Fitting an antibody to an aromatic face of acylphosphatase

This site on acylphosphatase from Lactobacillaceae posed a mixed chemical problem. Its helices and loops exposed aromatic rings beside charged side chains and backbone groups, so a binder had to cover greasy surface without stranding polar atoms. The structures and binding outcomes described here all came from computation, and none was measured.

The target sequence was: MLNYLILVSGRVQGVGFRYFTWQLAKDAGLMGTVRNLDDGRVEIVAQGPAKALRQFLFSIKAGPSPYAKVTKVQVKEQNLADFSSFEITN

The starting antibody Fv was: VH: EVQLVESGGGLVQPGGSLRLSCVASGFPLIYYQMNWVRQAPGKGLEWLSYIGQYTGKTYYADSVKGRFTISRDNAKNSMYLQMNSLRAEDTAVYYCVRKGFPANSDNDRFDPPSWGQGTLVTVSS VL: DIVMTQSPLSLPVTPGEPASISCRSSQSVLRNGNNFLDWYLQKPGQSPQLLIYLASNRASGVPDRFSGSGSGTDFTLKISRVEAEDVGVYYCMQSLEPLTFGQGTRLEIK

Backbone model:
Amino acid sequence: MLNYLILVSGRVQGVGFRYFTWQLAKDAGLMGTVRNLDDGRVEIVAQGPAKALRQFLFSIKAGPSPYAKVTKVQVKEQNLADFSSFEITN
Amino acid sequence: EVQLVESGGGLVQPGGSLRLSCVASGFPLIYYQMNWVRQAPGKGLEWLSYIGQYTGKTYYADSVKGRFTISRDNAKNSMYLQMNSLRAEDTAVYYCVRKGFPANSDNDRFDPPSWGQGTLVTVSS
Amino acid sequence: DIVMTQSPLSLPVTPGEPASISCRSSQSVLRNGNNFLDWYLQKPGQSPQLLIYLASNRASGVPDRFSGSGSGTDFTLKISRVEAEDVGVYYCMQSLEPLTFGQGTRLEIK
């Protein structure tokens, strides 16, 4: 079990990014959150098995929405947290 | 323009096999949950299977699990349903369905759900 | 599985009069601020046609006499003035996974 803070830059807001990510995380069995940041980035917190996270991160880097263009992805490992689901928080 | 076109239906004997195809245009399949739904003559709609985004994780209704296999060919932008060990109760129109994704009111894009016209499968001796 | 229950199952209507169809889900379909509940019309011999998505939004090209309302577990489709072209079977569907459908409501002109 790992927890990643993922910060995504590019054309990633207003392009369905959060909802496509939410469905992708659900199918992968991951817990956490996704939200838009005021600076134009998308923040993802994703928690689950290392293999699922690696596949998820690959898909995020490729762009989970057909309308998005991801230009940069920053990843930081965090302590495990209590999640019961994967949610969009704003 | 989003379009889904099913093909491969026909008449088959019980115990036989058919492969259905769904060709998508106007969007890349890899981004979407894609579903098969069927409707027996005079009956309601029944969900059968979906294949998920990217990794293509698959899910099946109990009524078809072990007999039907959903798959995707991203290069051809096509989805398939391999149907084996067919039974009379599998007689139906089979629809390809793209799941919709909601927009929120501020910044996210909305993609409505989309359906094909369907392909008829008749299982009869 | 989320069970969808429609009522009535048969709905005879006089042209020009209103019609109303109820749909209930066994669990809430409200998630992330959206109700994952769609309405379809299947006209005779045709594939299902989307009318309403996310409980209350009319699909492109759908007349404004169709409206949807409700939240959580209880939803209603209303037709303010039924026309002859509205004949068919109406289905509600939840899209919070896996897809499940109501039994259908057959609307007919009496």
């Amino acid at each position: 079990m790992l927890n990643y803070l993922i910060l995504v830059s590019g054309r990633v807001q207003g392009v369905g990014f959060r909802y496509f990510t939410w469905q992708l995380a659900k199918d992968a069995g991951l817990m956490g959150t996704v939200r838009n940041l005021d600076d134009g980035r998308v923040e993802i917190v994703a928690q689950g098995p290392a293999k699922a996270l690696r596949q998820f991160l690959f898909s995020i880097k490729a762009g989970p929405s057909p309308y998005a263009k991801v230009t940069k992805v920053q990843v930081k490992e965090q302590n495990l947290a209590d999640f019961s689901s994967f949610e969009i928080t704003n | 323009e989003v379009q889904l076109v099913e093909s491969g239906g026909g008449l088959v004997q019980p115990g036989g096999s058919l492969r259905l195809s769904c060709v998508a245009s106007g969007f890349p399949l890899i981004y979407y949950q894609m579903n098969w739904v069927r409707q027996a003559p005079g009956k309601g709609l029944e969900w059968l299977s979906y294949i998920g985004q990217y990794t293509g994780k698959t899910y099946y209704a109990d009524s078809v699990k072990g007999r039907f296999t959903i798959s995707r060919d991203n290069a051809k932008n096509s989805m398939y349903l391999q149907m084996n060990s067919l039974r009379a109760e599998d007689t139906a129109v089979y629809y390809c369905v793209r799941k919709g994704f909601p927009a929120n009111s501020d910044n996210d894009r909305f993609d409505p759900p989309s359906w094909g016209q369907g392909t008829l499968v008749t299982v009869s001796s | 599985d989320i069970v969808m229950t429609q009522s009535p199952l048969s709905l005879p209507v006089t042209p020009g009069e209103p019609a109303s169809i109820s749909c209930r889900s066994s669990q809430s379909v409200l998630r992330n601020g959206n109700n994952f509940l769609d309405w379809y019309l299947q006209k005779p011999g045709q594939s299902p046609q989307l009318l309403i998505y996310l409980a209350s939004n009319r699909a492109s090209g759908v007349p404004d006499r169709f409206s949807g309302s409700g939240s959580g577990t209880d939803f209603t489709l209303k037709i303010s003035r039924v026309e002859a072209e509205d004949v068919g079977v109406y289905y509600c569907m939840q899209s919070l996974e896996p897809l499940t459908f109501g039994q259908g409501t057959r609307l007919e002109i009496k």

Binder residues carry H: for the heavy chain or L: for the light, and unprefixed residues belong to the target. Numbering runs sequentially along each chain, not by an antibody scheme. Each mutant was built from the running best and compared with it.

The first mutant, H:Asp111Asn, altered a CDR-H3 residue that lay against Tyr67 and hydrogen-bonded to it. The replacement was predicted to disfavor binding. Asparagine held no steady contact, and H:Tyr32 also lost its bond to Tyr67. A charged carboxylate probably suited the tyrosine hydroxyl better than a neutral amide.

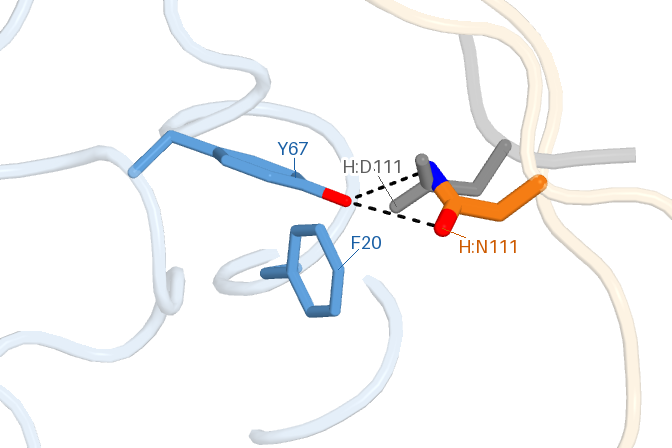
H:Asp111Asn near Phe20 and Tyr67, with the old side chain gray, the new one orange and the target blue. Each close-up shows one of several predicted models, with close polar atoms joined by dashes; some don't hold up in repeat predictions, and the text doesn't count them.

H:Gln33Lys changed a CDR-H1 residue that grazed Gln23, while H:Phe101Val changed a CDR-H3 ring resting on Tyr19, Phe20 and Gln23. Together they brought a decline in predicted binding. The lysine formed a salt bridge with Asp27 but sat near the positive Lys26, valine no longer reached Gln23, and L:Arg31 lost its salt bridge to Glu87. Charge repulsion or thinner packing could have been responsible.

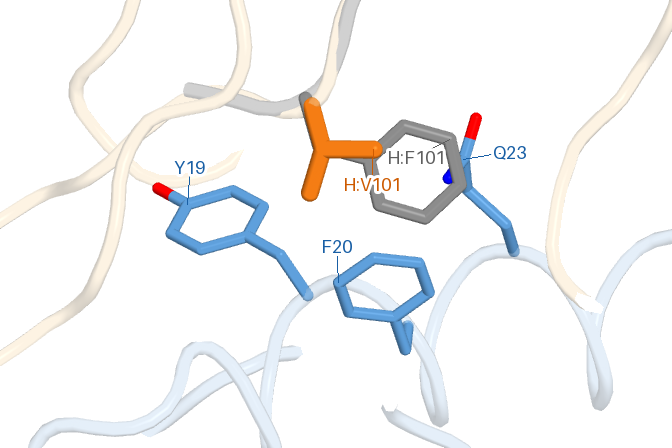
H:Phe101Val beside Tyr19, Phe20 and Gln23.

The next mutant combined H:Asp108Thr, at a residue touching Gly16 and salt-bridged to Arg18, with L:Glu97Lys, at one with no steady contact. The predicted outcome was a steep decline, and the complex could not be modelled reliably. Removing the partner of Arg18 was a plausible cause, though the light-chain charge reversal may have contributed.

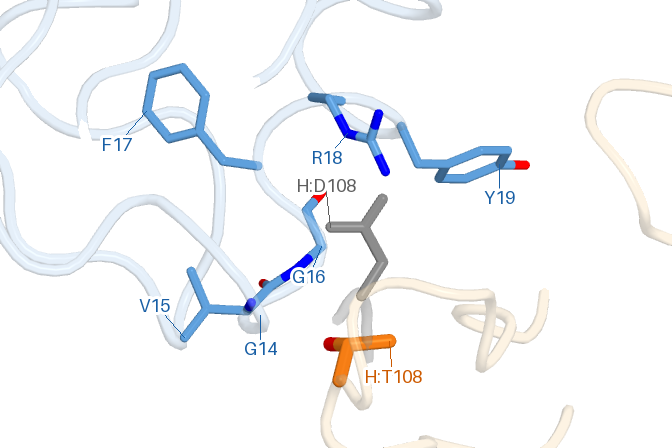
H:Asp108Thr with the target stretch from Gly14 to Tyr19.

H:Asn107Leu replaced a residue that brushed Gly14 and Val15, and L:Phe36His replaced a CDR-L1 ring lying on Trp22. The computed effect was strongly negative. No trustworthy arrangement emerged, so one could only suspect that polar histidine was a poor neighbor for the tryptophan.

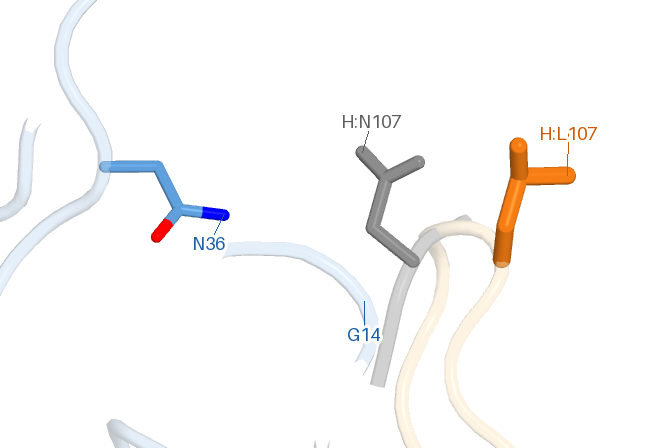
H:Asn107Leu near Gly14 and Asn36, laid onto the earlier design's pose.

H:Ala103Val and H:Asn104Asp altered neighbors in CDR-H3, the first barely reaching Tyr19 and the second resting on it. The complex was then predicted to be more stable, and this mutant became the running best. Aspartate lay against Gly14 and hydrogen-bonded to its backbone, while valine showed no steady contact in this model. The new bond may have anchored the loop, but neither replacement was tested alone.

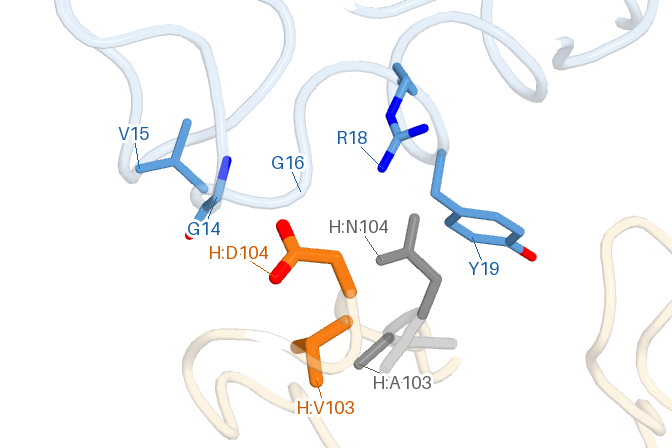
H:Ala103Val and H:Asn104Asp near Gly14, Val15, Gly16, Arg18 and Tyr19.

L:Leu96Phe enlarged a CDR-L3 residue that touched Trp22 and bonded through its backbone to Lys26. It was predicted to be roughly binding-neutral and was not kept. Phenylalanine preserved both interactions, suggesting that a ring fitted here but added little.

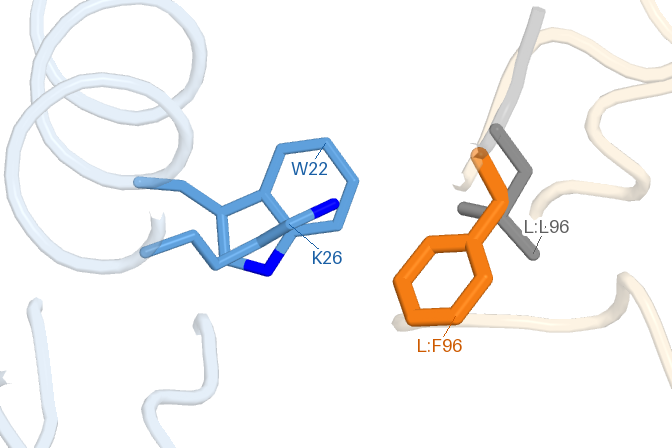
L:Leu96Phe beside Trp22 and Lys26.

H:Tyr54Gly removed a CDR-H2 ring that covered Leu24, Ser59 and Ala62 and bonded to the Gly63 backbone. It came with H:Arg109His, at a residue lying on Tyr67. The pair strongly disfavored binding in the model. Histidine kept that contact and added a hydrogen bond, but glycine scarcely reached Leu24 and Ser59, and H:Gln53 lost its bond to the Leu24 backbone. The vacated patch seemed the likelier cause.

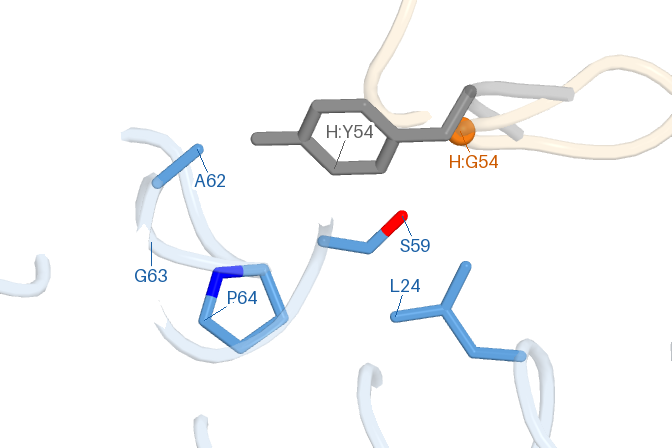
H:Tyr54Gly with Leu24, Ser59, Ala62, Gly63 and Pro64.

H:Tyr32Lys replaced a ring set against Phe20 and Pro66, and L:Leu96Met revisited the neighbor of Trp22 and Lys26. Predicted binding fell sharply, leaving no dependable structure. Putting a charge on a nonpolar patch looked more disruptive than exchanging hydrophobic side chains, although the two were not separated.

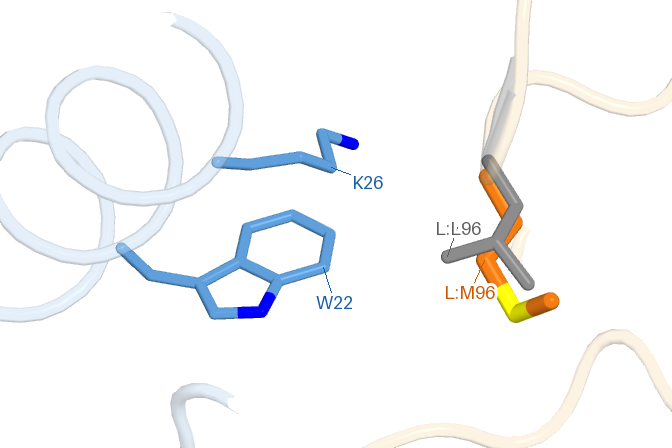
L:Leu96Met beside Trp22 and Lys26.

A single change followed, L:Phe36Met, at a ring then touching both Tyr19 and Trp22. The result was a large predicted decline, with no convincing placement on the target. Since methionine is also hydrophobic, the position apparently needed the flat shape of phenylalanine as well as its greasiness.

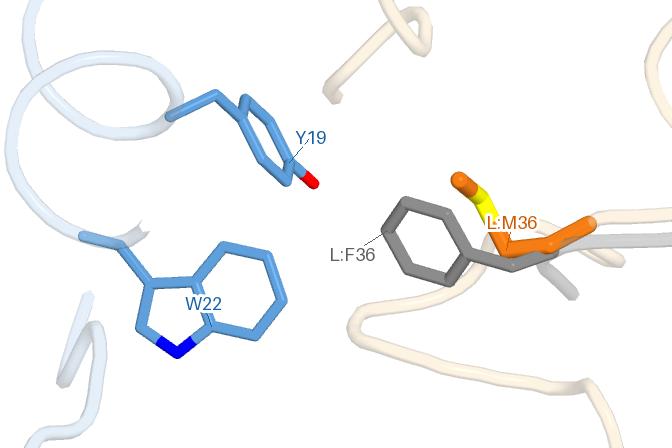
L:Phe36Met near Tyr19 and Trp22.

L:Asn32His changed a CDR-L1 residue that rested on Ile88. Its predicted effect was positive, and the mutant became the running best. Histidine touched Trp22 and Ile88, hydrogen-bonded to Glu87 and the Ile88 backbone, and bonded through its own backbone to Tyr19. H:Ser105 also gained a bond to Tyr19. A compact polar ring seemed well suited to this junction of aromatic helix and polar strand.

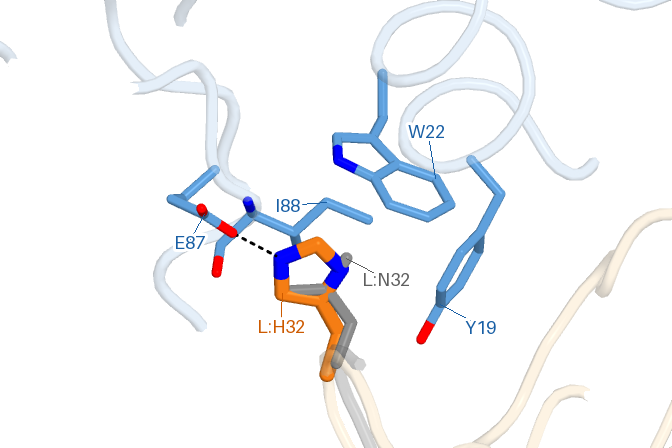
L:Asn32His among Tyr19, Trp22, Glu87 and Ile88.

L:His32Arg then exchanged that ring, with its hold on Trp22, Glu87 and Ile88, for a long, charged side chain. The modelled complex was much less stable. Arginine stretched toward Thr89 and Asn90, gave up Trp22 and Glu87, and came near the positive Arg18. Both length and charge probably worked against it.

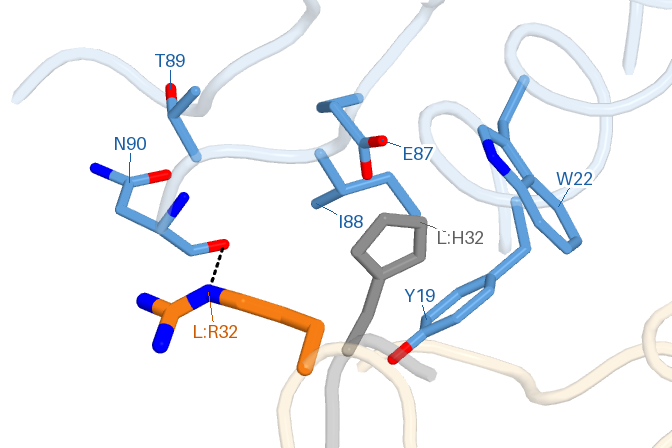
L:His32Arg with Tyr19, Trp22 and the stretch from Glu87 to Asn90.

H:Tyr32Asn shortened the side chain on Phe20 and Pro66, while H:Gly52Pro stiffened CDR-H2 where it grazed Asp27. The pair was predicted to hinder binding severely. Asparagine hardly reached Phe20. Proline touched Asp27, but H:Gln53 traded its backbone partner Phe20 for Pro64, and H:Tyr54 left Leu24. Lost ring packing and a displaced loop were both plausible causes.

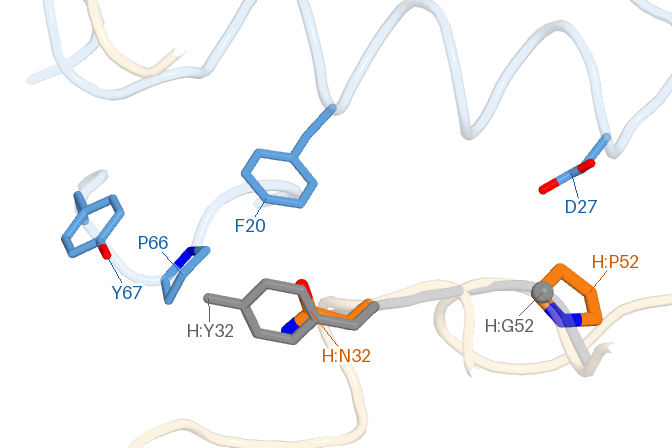
H:Tyr32Asn and H:Gly52Pro with Phe20, Asp27, Pro66 and Tyr67.

H:Tyr50Asp replaced a hydrogen-bond partner of Asp27, and L:Arg31Tyr replaced a residue that lay on Trp22 and formed a salt bridge with Glu87. The computation disfavored this pair. The new tyrosine bonded to Trp22, Glu87 and the Ile88 backbone, but the aspartate made no steady contact, and CDR-H2 lost packing on Leu24, Gln55 and Gly63. An acid near Asp27, or the missing salt bridge, may have outweighed the gains.

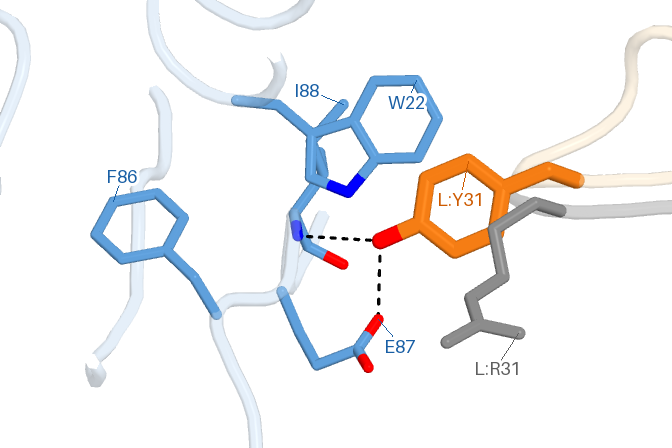
L:Arg31Tyr near Trp22, Phe86, Glu87 and Ile88.

H:Thr55Tyr enlarged a CDR-H2 residue touching Gln55. H:Val103Leu lengthened one that, in the running best, touched Val15 and Gly16 and shared a backbone hydrogen bond with Gly16. Predicted binding improved, and both were carried forward. Tyrosine stayed on Gln55, while leucine spanned Gly16 and Tyr67. H:Asp104 left Gly14 to bond through its backbone to Tyr19, and H:Arg109 bonded to the Gly14 backbone. The larger side chains may have filled the interface better, though their shares were unresolved.

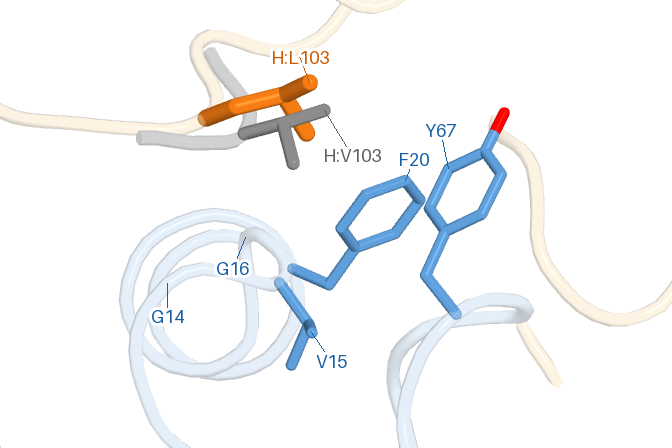
H:Val103Leu near Gly14, Val15, Gly16, Phe20 and Tyr67.

H:Tyr54His altered the ring over Leu24, Ser59, Ala62 and Gly63, and H:Phe101Ser removed the one on Phe20 and Gln23. Predicted binding was about unchanged, and the running best stood. Histidine retained Leu24, Ser59 and the bond to the Gly63 backbone, serine still touched Phe20, and H:Tyr32 regained its bond to Tyr67. A smaller ring apparently could serve at H:54, and H:Phe101 was dispensable in this setting.

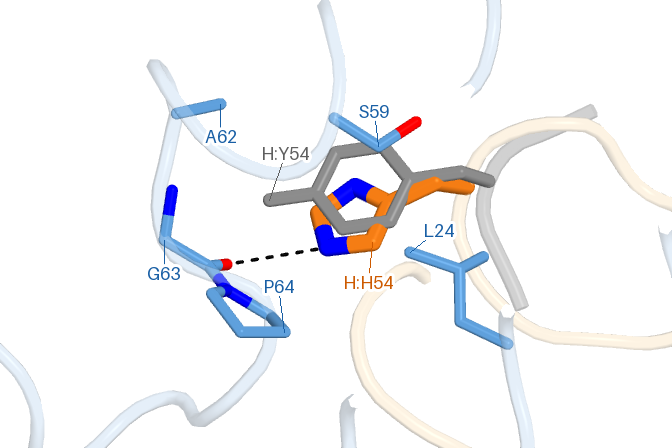
H:Tyr54His with Leu24, Ser59, Ala62, Gly63 and Pro64.

H:Tyr54Arg changed the same ring, alongside H:Lys99Gly, which removed a CDR-H3 hydrogen-bond partner of Gln23. The computed effect was strongly negative. Arginine touched only Ser59, glycine held no steady contact, and H:Gln53 lost its bond to the Leu24 backbone. This again suggested a need for a ring at H:54, although losing the lysine may also have mattered.

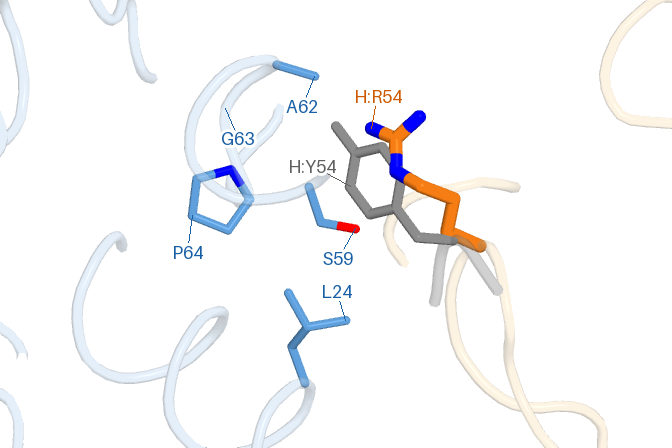
H:Tyr54Arg with Leu24, Ser59, Ala62, Gly63 and Pro64.

The best design overall carried H:Thr55Tyr, H:Ala103Leu (by way of valine), H:Asn104Asp and L:Asn32His. It was predicted to bind far better than the starting antibody, and its interface was modelled with confidence.

Its sequence was: VH: EVQLVESGGGLVQPGGSLRLSCVASGFPLIYYQMNWVRQAPGKGLEWLSYIGQYYGKTYYADSVKGRFTISRDNAKNSMYLQMNSLRAEDTAVYYCVRKGFPLDSDNDRFDPPSWGQGTLVTVSS VL: DIVMTQSPLSLPVTPGEPASISCRSSQSVLRHGNNFLDWYLQKPGQSPQLLIYLASNRASGVPDRFSGSGSGTDFTLKISRVEAEDVGVYYCMQSLEPLTFGQGTRLEIK

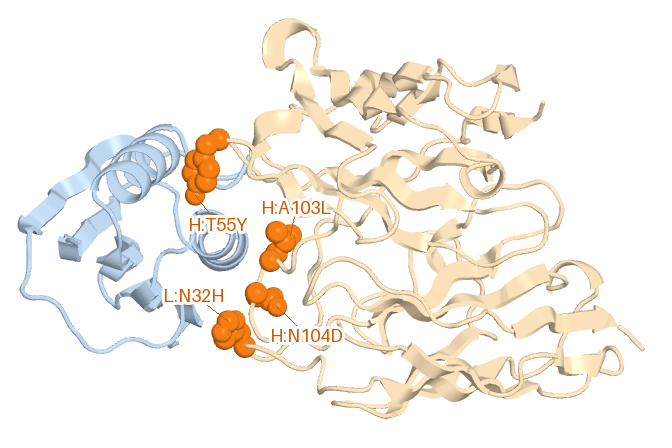
The final complex, with the target pale blue, the binder pale orange and side chains that differ from the start as orange spheres.

For this target, the predictions favored rings on the exposed nonpolar surfaces and well-placed polar groups around them. The clearest preferences, from single replacements, were phenylalanine at L:36 against Trp22, histidine at L:32 between Trp22, Glu87 and Ile88, and aspartate at H:111 for Tyr67. Either leucine or phenylalanine served at L:96.

Paired replacements pointed less firmly to tyrosine at H:32 over Phe20 and Pro66, and to a hydrogen-bonding ring at H:54 over Leu24 and the Gly63 backbone. They also favored tyrosine at H:55 with leucine at H:103, aspartate at H:104, and keeping H:Tyr50, H:Asp108 and L:Arg31. The changes to avoid were stripping the rings from H:32, H:54 or L:36, placing positive charge near Arg18 or Lys26, and probably placing an acid near Asp27. Extra contacts in one spot did not ensure better predicted binding when established ones were lost elsewhere.